The starting design is a 122-residue nanobody that sits against helices and neighbouring loops of its target, a DUF3489 domain-containing protein from Rhodobacterales.

Target sequence: MTTTKKTECNQADAKATKHTSKPKPYKKARLAAMLSRPRGATQSQLEKALGWQPHSVRAAISQLRKGGADVLLDRSGKTPTYRIDAAA

Starting nanobody: EVQLVESGGGLVQPGGSLRLSCAASGFTESIKLYGWFRQAPGQEREFVALIFRRSGATDYEDSAKGRFTISRDNAKNTVYLQMNSLKPEDTGVYFCAALALDPGTGGVDPYWGQGTQVTVSS

Predicted structure:
């Protein structure tokens, strides 16, 4: 029963779970959105989700900070995690 | 759940200005950020600018820096793109986007408007 239904048009906004983000034109916006999640994102998560090298992730975060985003590096857990605090 | 309606596009001469508006309705409290994207004929949609809904922080693609300004008015749930010093290369359909948090999945879902045409031609 696999879903060879044509609705791959993307996996399918069909199921409840989620809408797919547009990949390439969204990369900067996807970065910003991942940082806005309550759990934020680690460097490795950003590299994997965006398909970027580590330096590209750091450069994009730097650009967000230049634009006023308060991107924190939360070191309270085992892995440092970037997060944009809603309080700002 | 979120609906977006753009306006303000039109025909303008090189060097001119336009101001695009995008009104959001529905569950706007879930929106984390707004964006503007554009698509020229035969091209993929490309990022232009974003603004965080709460803090007002912004980011721009390189060719828009210094010429375009994204802003928002949260009381009106509206985002704007002021475009100055327009060039023929800016021609395209401009789409408003909102990226909203889905509390069920923790993911961020995009919502799109229908687009407004901007044409820069002498």
């Amino acid at each position: 029963m696999t879903t060879t239904k044509k609705t791959e048009c993307n996996q399918a906004d069909a199921k409840a779970t989620k809408h797919t983000s547009k990949p390439k034109p969204y990369k900067k916006a996807r970065l910003a959105a991942m940082l806005s999640r309550p759990r934020g994102a680690t460097q490795s998560q950003l590299e994997k989700a965006l398909g970027w090298q580590p330096h590209s992730v750091r450069a994009a975060i730097s650009q967000l900070r230049k634009g006023g985003a308060d991107v924190l590096l939360d070191r309270s857990g085992k892995t440092p995690t970037y997060r944009i605090d809603a309080a700002a | 759940e979120v609906q977006l309606v753009e306006s303000g596009g039109g025909l303008v001469q090189p060097g001119g200005s336009l101001r695009l508006s995008c009104a959001a309705s529905g569950f706007t409290e879930s929106i984390k950020l707004y964006g503007w994207f554009r698509q020229a004929p035969g091209q993929e949609r490309e990022f232009v600018a974003l603004i965080f809904r709460r803090s007002g922080a912004t980011d721009y693609e390189d060719s828009a820096k210094g010429r375009f300004t994204i802003s928002r008015d949260n009381a009106k749930n509206t985002v704007y793109l002021q475009m100055n010093s327009l060039k023929p290369e800016d021609t395209g359909v401009y789409f408003c986007a909102a990226l909203a948090l889905d509390p069920g999945t923790g993911g961020v879902d995009p919502y799109w408007g229908q687009g407004t045409q901007v044409t820069v031609s002498s």

Numbering runs sequentially along each chain and follows no antibody scheme. Binder residues K32 and L33 in CDR1, L50 and F52 in CDR2, and L99 and V108 in CDR3 cover a helical face formed by target A29, A32, A33 and S36. CDR2 also runs alongside the target's G67 to A69, while framework residues F37 and F47 meet target Y26 and K28. However plausible they look, the structures and binding effects here are computed, not measured. Each variant is compared with the incumbent, the best design up to that point.

S55D puts an acid in CDR2, replacing a serine with no lasting target contact. For this variant, we'd expect binding to be weaker than the incumbent's. The model cannot place it reliably, so there are no contacts to explain the drop.

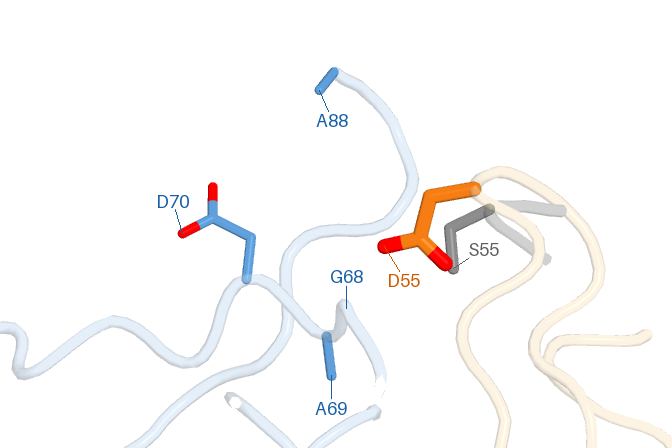
S55D is shown near target G68, A69, D70 and A88, with the old side chain gray, the new one orange and target residues blue. The close-ups each come from a single predicted structure, whose polar contacts are dashed; the discussion ignores those that don't recur across predictions.

A57I enlarges a CDR2 alanine that lies against target G68 and A69. With A57I, the binder's predicted hold on the target loosens. No dependable pose emerges, but a branched side chain probably needs more room than this loop leaves.

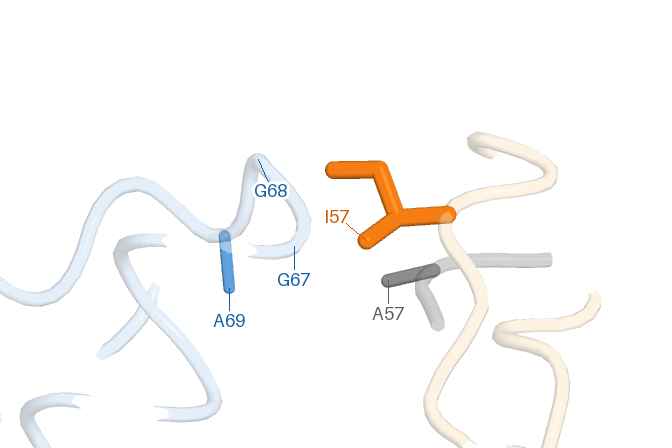
A57I is shown beside target G67, G68 and A69.

D109Q removes the charge from a CDR3 aspartate that has no regular partner on the target. In the model, it renders the binder no more or less sticky. The pose shifts and binder L101 moves from target P38 to R37, while the glutamine stays unengaged.

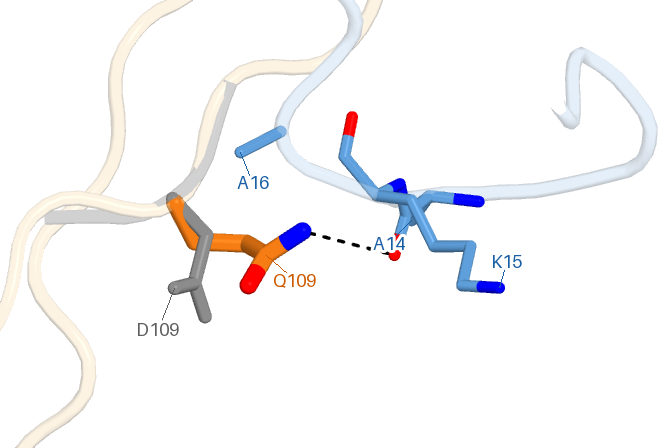
D109Q appears with target A14, K15 and A16, the old binder overlaid on the new pose.

D109E keeps the charge at that same unpaired position and adds a carbon of reach. We'd expect binding on par with the incumbent's. The glutamate finds no steady partner either. Binder F52 picks up target L64 and binder L101 picks up target R37, without evident benefit.

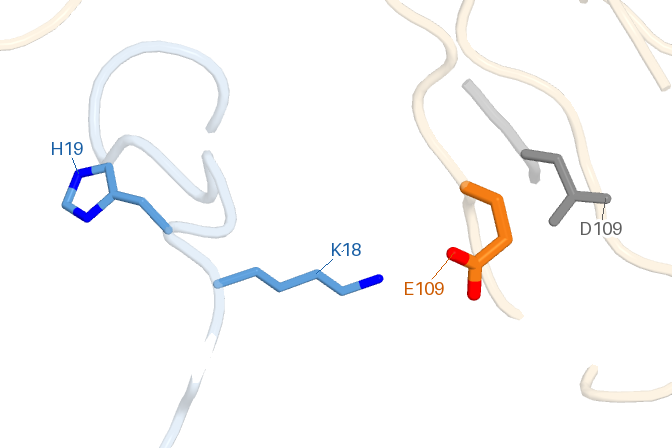
D109E is drawn with target K18 and H19.

F52E swaps a CDR2 ring resting on target A32 and I84 for a carboxylate. The binder's computed hold loosens sharply. The variant's placement is uncertain, but it likely suffers both from losing hydrophobic packing and from bringing a charge to a nonpolar patch.

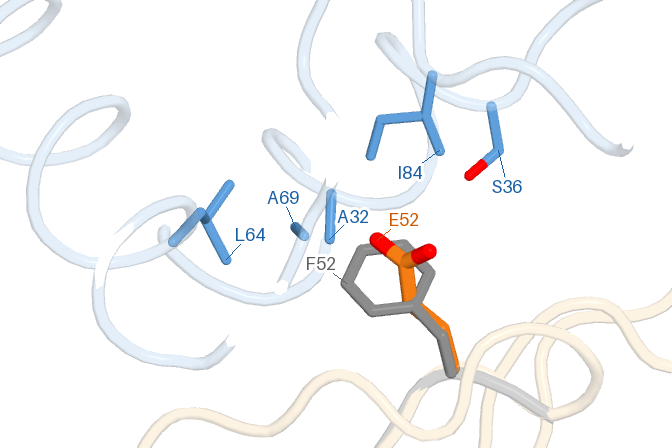
F52E is overlaid on the earlier design's pose, among target A32, S36, L64, A69 and I84.

A57V adds two methyl groups to the alanine facing target G68 and A69. It is predicted to leave the binder less sticky toward the target. As with isoleucine, the model settles on no clear arrangement, and crowding against the loop is a reasonable guess.

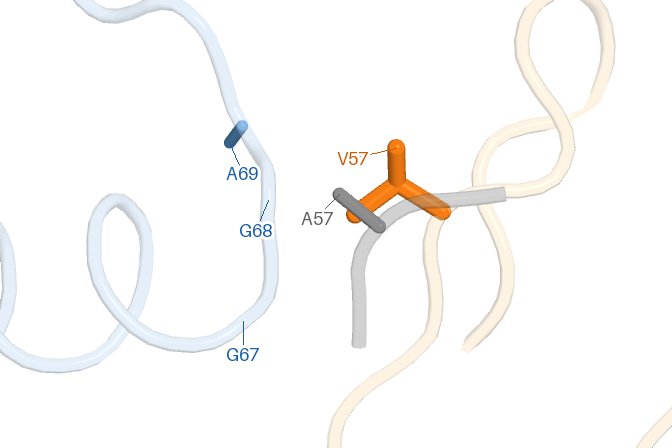
A57V is shown next to target G67, G68 and A69.

D59G removes a CDR2 side chain that forms a salt bridge with target K28 and touches target L64. For this variant, we'd expect weaker binding than the incumbent's. There is no trustworthy pose to inspect, though glycine cannot supply either side-chain interaction and may also make the strand more flexible.

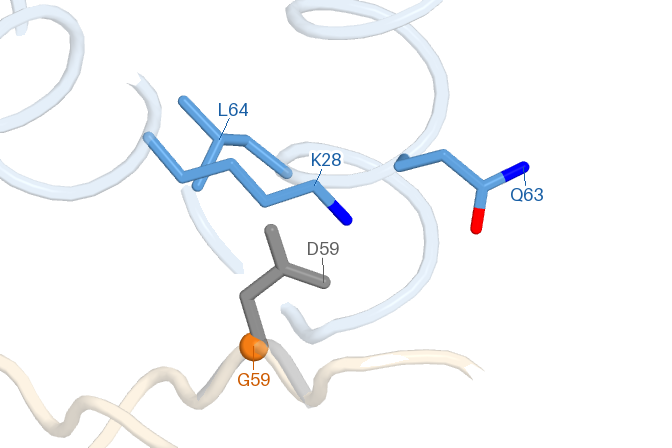
D59G is laid onto the earlier design's pose, with target K28, Q63 and L64.

L99Y puts an aromatic ring in place of the CDR3 leucine covering target A29 and A33. With L99Y, the modelled hold tightens greatly, and this variant becomes the incumbent. The tyrosine covers the same alanines, whose short side chains plausibly leave a shallow surface suited to a broad ring. Elsewhere, binder F52 reaches target L64, binder V108 reaches target M34, and binder D109 forms a salt bridge with target R30, suggesting a better fit across the interface.

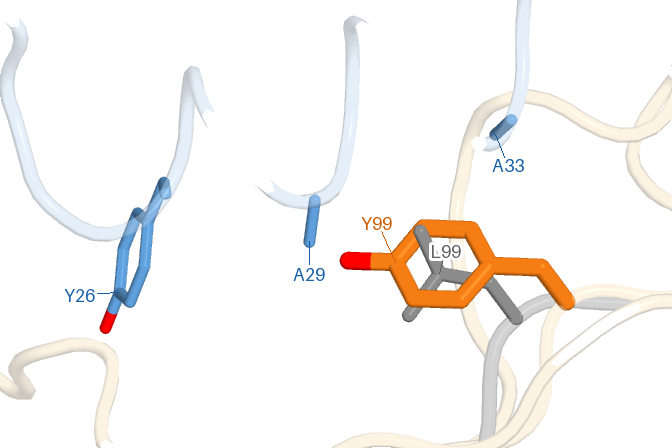
L99Y is shown with target Y26, A29 and A33.

A57L, made with Y99 in place, lengthens the side chain lying on target G68 and A69. In the model, it renders the binder much less sticky. Leucine still touches both residues, but the backbone hydrogen bond from binder T58 to target G67 disappears, and binder F52 and D59 both lose target L64. The extra bulk seems to prop CDR2 away from the target.

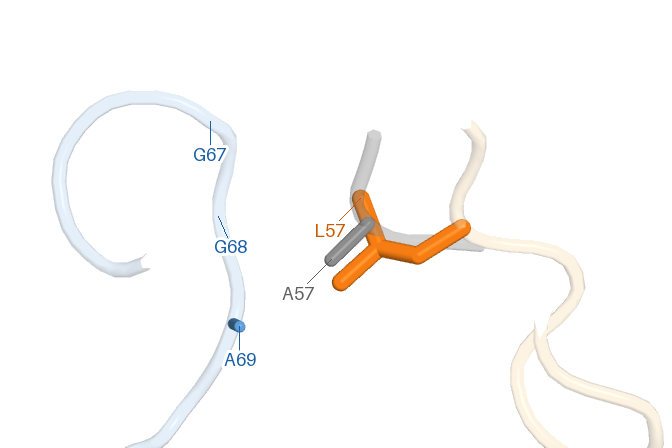
A57L is drawn alongside target G67, G68 and A69.

D59H places an imidazole where the aspartate pairs with target K28 and leans on target L64. We'd expect this variant to bind more weakly than the incumbent. Histidine touches target Q63 and L64 but gives up K28. Binder R54 and Y60 lose their hydrogen bonds to target A86 and K28 respectively, and binder V108 leaves target A33. Letting go of the lysine may be part of the cost.

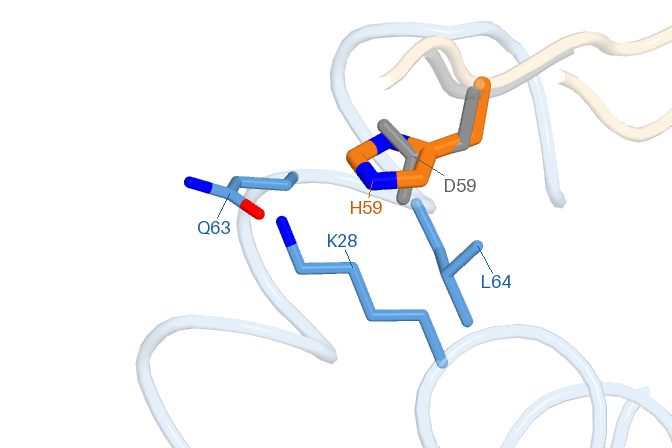
D59H appears with target K28, Q63 and L64.

V108I extends a CDR3 valine that, in the incumbent, contacts target R30, A33, M34 and R37 and makes a backbone hydrogen bond to R30. The predicted hold is essentially unchanged, so valine stays. Isoleucine keeps only target A33 and R37. Binder F47, Y60 and D109 lose their links to target A29, K28 and R30, while binder K65 gains a hydrogen bond to target Q63. These contacts do not readily explain the tie.

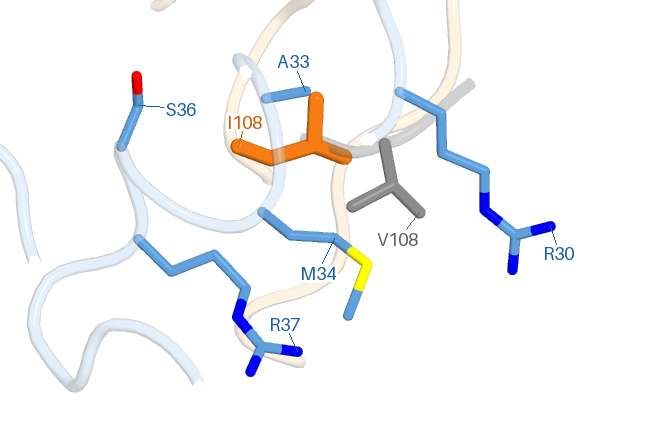
V108I is shown among target R30, A33, M34, S36 and R37.

Y99V trades the ring over target A29 and A33 for a short, branched side chain. It is computed to make the binder far less sticky. Valine reaches only target A33. Binder F37 gains target P25, but binder F47 comes off target A29, and the hydrogen bonds from binder R54 and Y60 vanish. Taken with leucine and tyrosine, this suggests that position 99 rewards broad coverage of the helix.

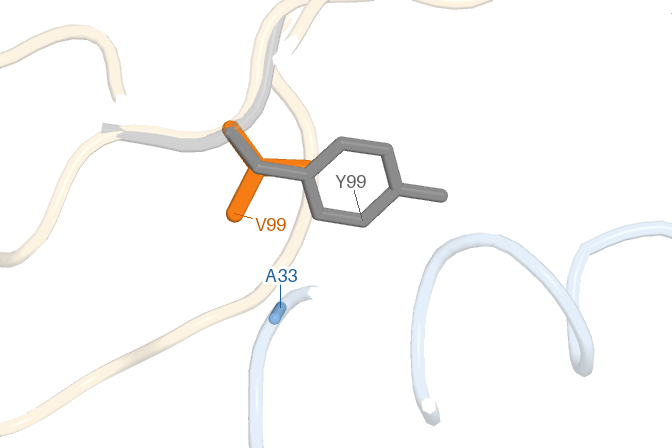
Y99V is drawn with target A33, the old binder superimposed on the new pose.

L33F brings a ring to CDR1, where the leucine sits on target A32 and A33. For this variant, we'd expect stronger binding than the incumbent's, and F33 is carried forward with Y99. Phenylalanine keeps both alanines and extends to target A29, probably another case of a flat ring suiting this shallow face. The gain comes although binder F47, V108 and D109 lose contact with target P25, M34 and R30 respectively.

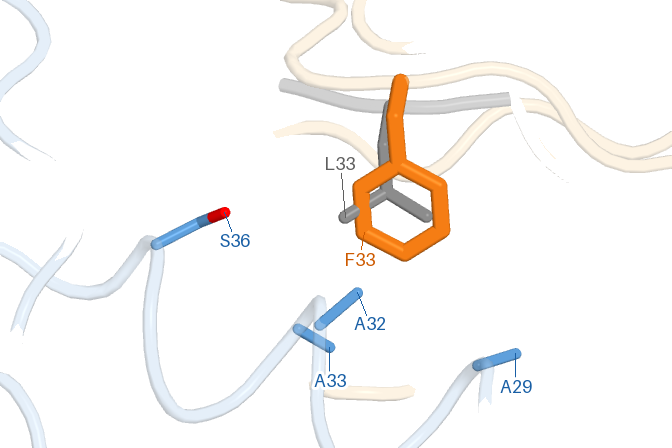
L33F is shown against target A29, A32, A33 and S36.

D59Y substitutes a large neutral ring for the aspartate that touches target K28 and L64 and pairs with the lysine's charge. With D59Y, the predicted hold tightens, making this the incumbent. Tyrosine lies against target K28, L31 and L64, and binder D62 takes over the salt bridge to K28. Binder L50 gains target A32 as binder F33 loses target A29. The likely advantage is added nonpolar packing while the lysine keeps an acidic partner.

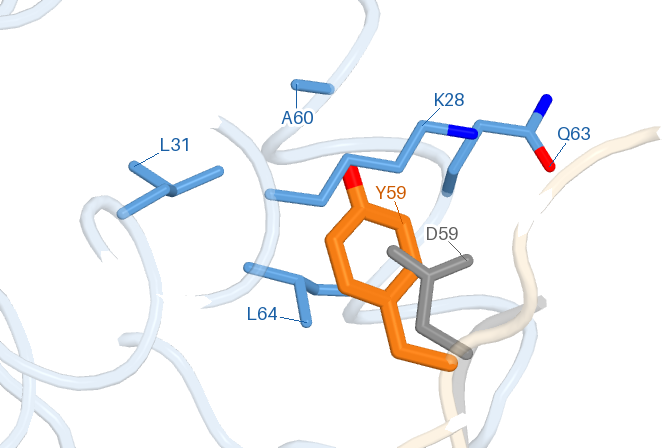
D59Y is drawn among target K28, L31, A60, Q63 and L64.

T58L changes the CDR2 residue whose backbone hydrogen-bonds to that of target G67. In the model, the binder is about as sticky as before, and threonine is retained. The bond survives, presumably because it needs no particular side chain. Target Y26 gains contact with binder F47 and loses it with binder W112.

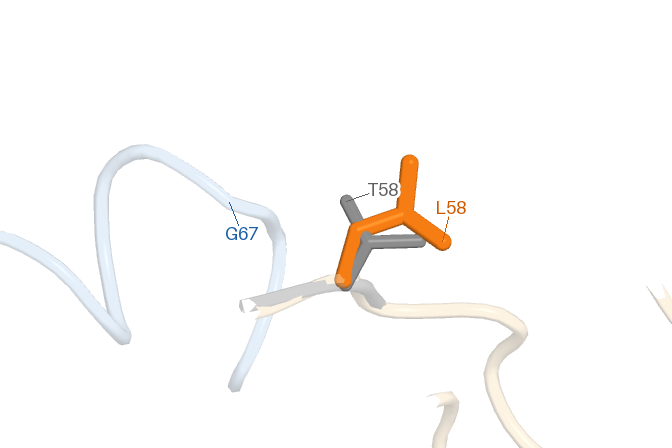
T58L appears beside target G67.

A57T adds a hydroxyl and a methyl to the alanine against target G68 and A69. We'd expect binding to be much weaker than the incumbent's. Threonine keeps both contacts and hydrogen-bonds to the backbone of target G68, but binder T58 loses its bond to target G67 and binder F52 loses target L64. Leucine causes these losses too, which points to size as the problem regardless of polarity.

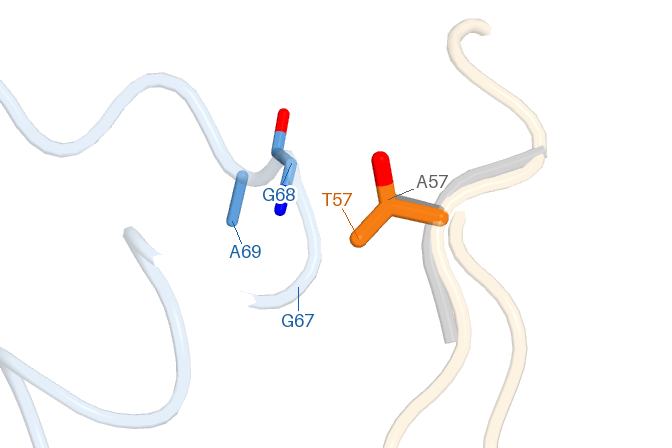
A57T is shown with target G67, G68 and A69, the old binder overlaid on the new pose.

The best design overall carries L33F, D59Y and L99Y. Its interface is modelled with confidence, and it is predicted to bind far better than the start.

Final nanobody: EVQLVESGGGLVQPGGSLRLSCAASGFTESIKFYGWFRQAPGQEREFVALIFRRSGATYYEDSAKGRFTISRDNAKNTVYLQMNSLKPEDTGVYFCAAYALDPGTGGVDPYWGQGTQVTVSS

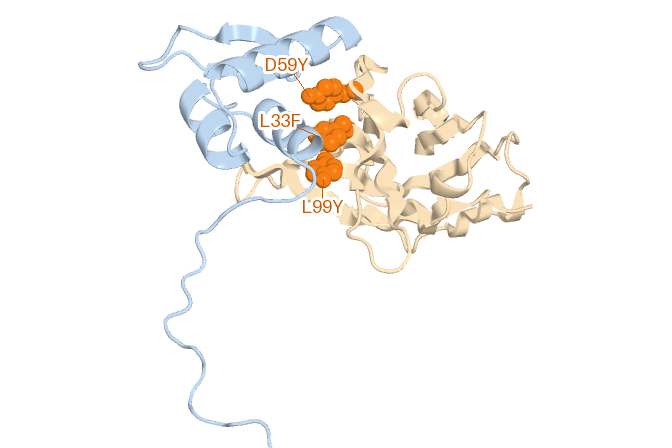
The whole final complex is shown with the target pale blue, the binder pale orange, and the L33F, D59Y and L99Y side chains as orange spheres.

For this target, the predictions favor aromatic rings over the alanine-rich helix: tyrosine at binder position 99 on target A29 and A33, and phenylalanine at binder position 33 on target A32 and A33. They also favor keeping binder F52 against target A32, L64 and I84, and placing tyrosine at binder position 59 against target K28, L31 and L64, with binder D62 meeting the lysine's charge. Binder position 57 does best as alanine, apparently because a small side chain lets the neighbouring backbone bond to target G67.

Binder positions 58, 108 and 109 tolerate the substitutions tried without benefiting from them. The changes to avoid in the binder, on these predictions, are added bulk at 57, an acid at 52 or 55, a short side chain at 99, and a residue at 59 that loses touch with target K28.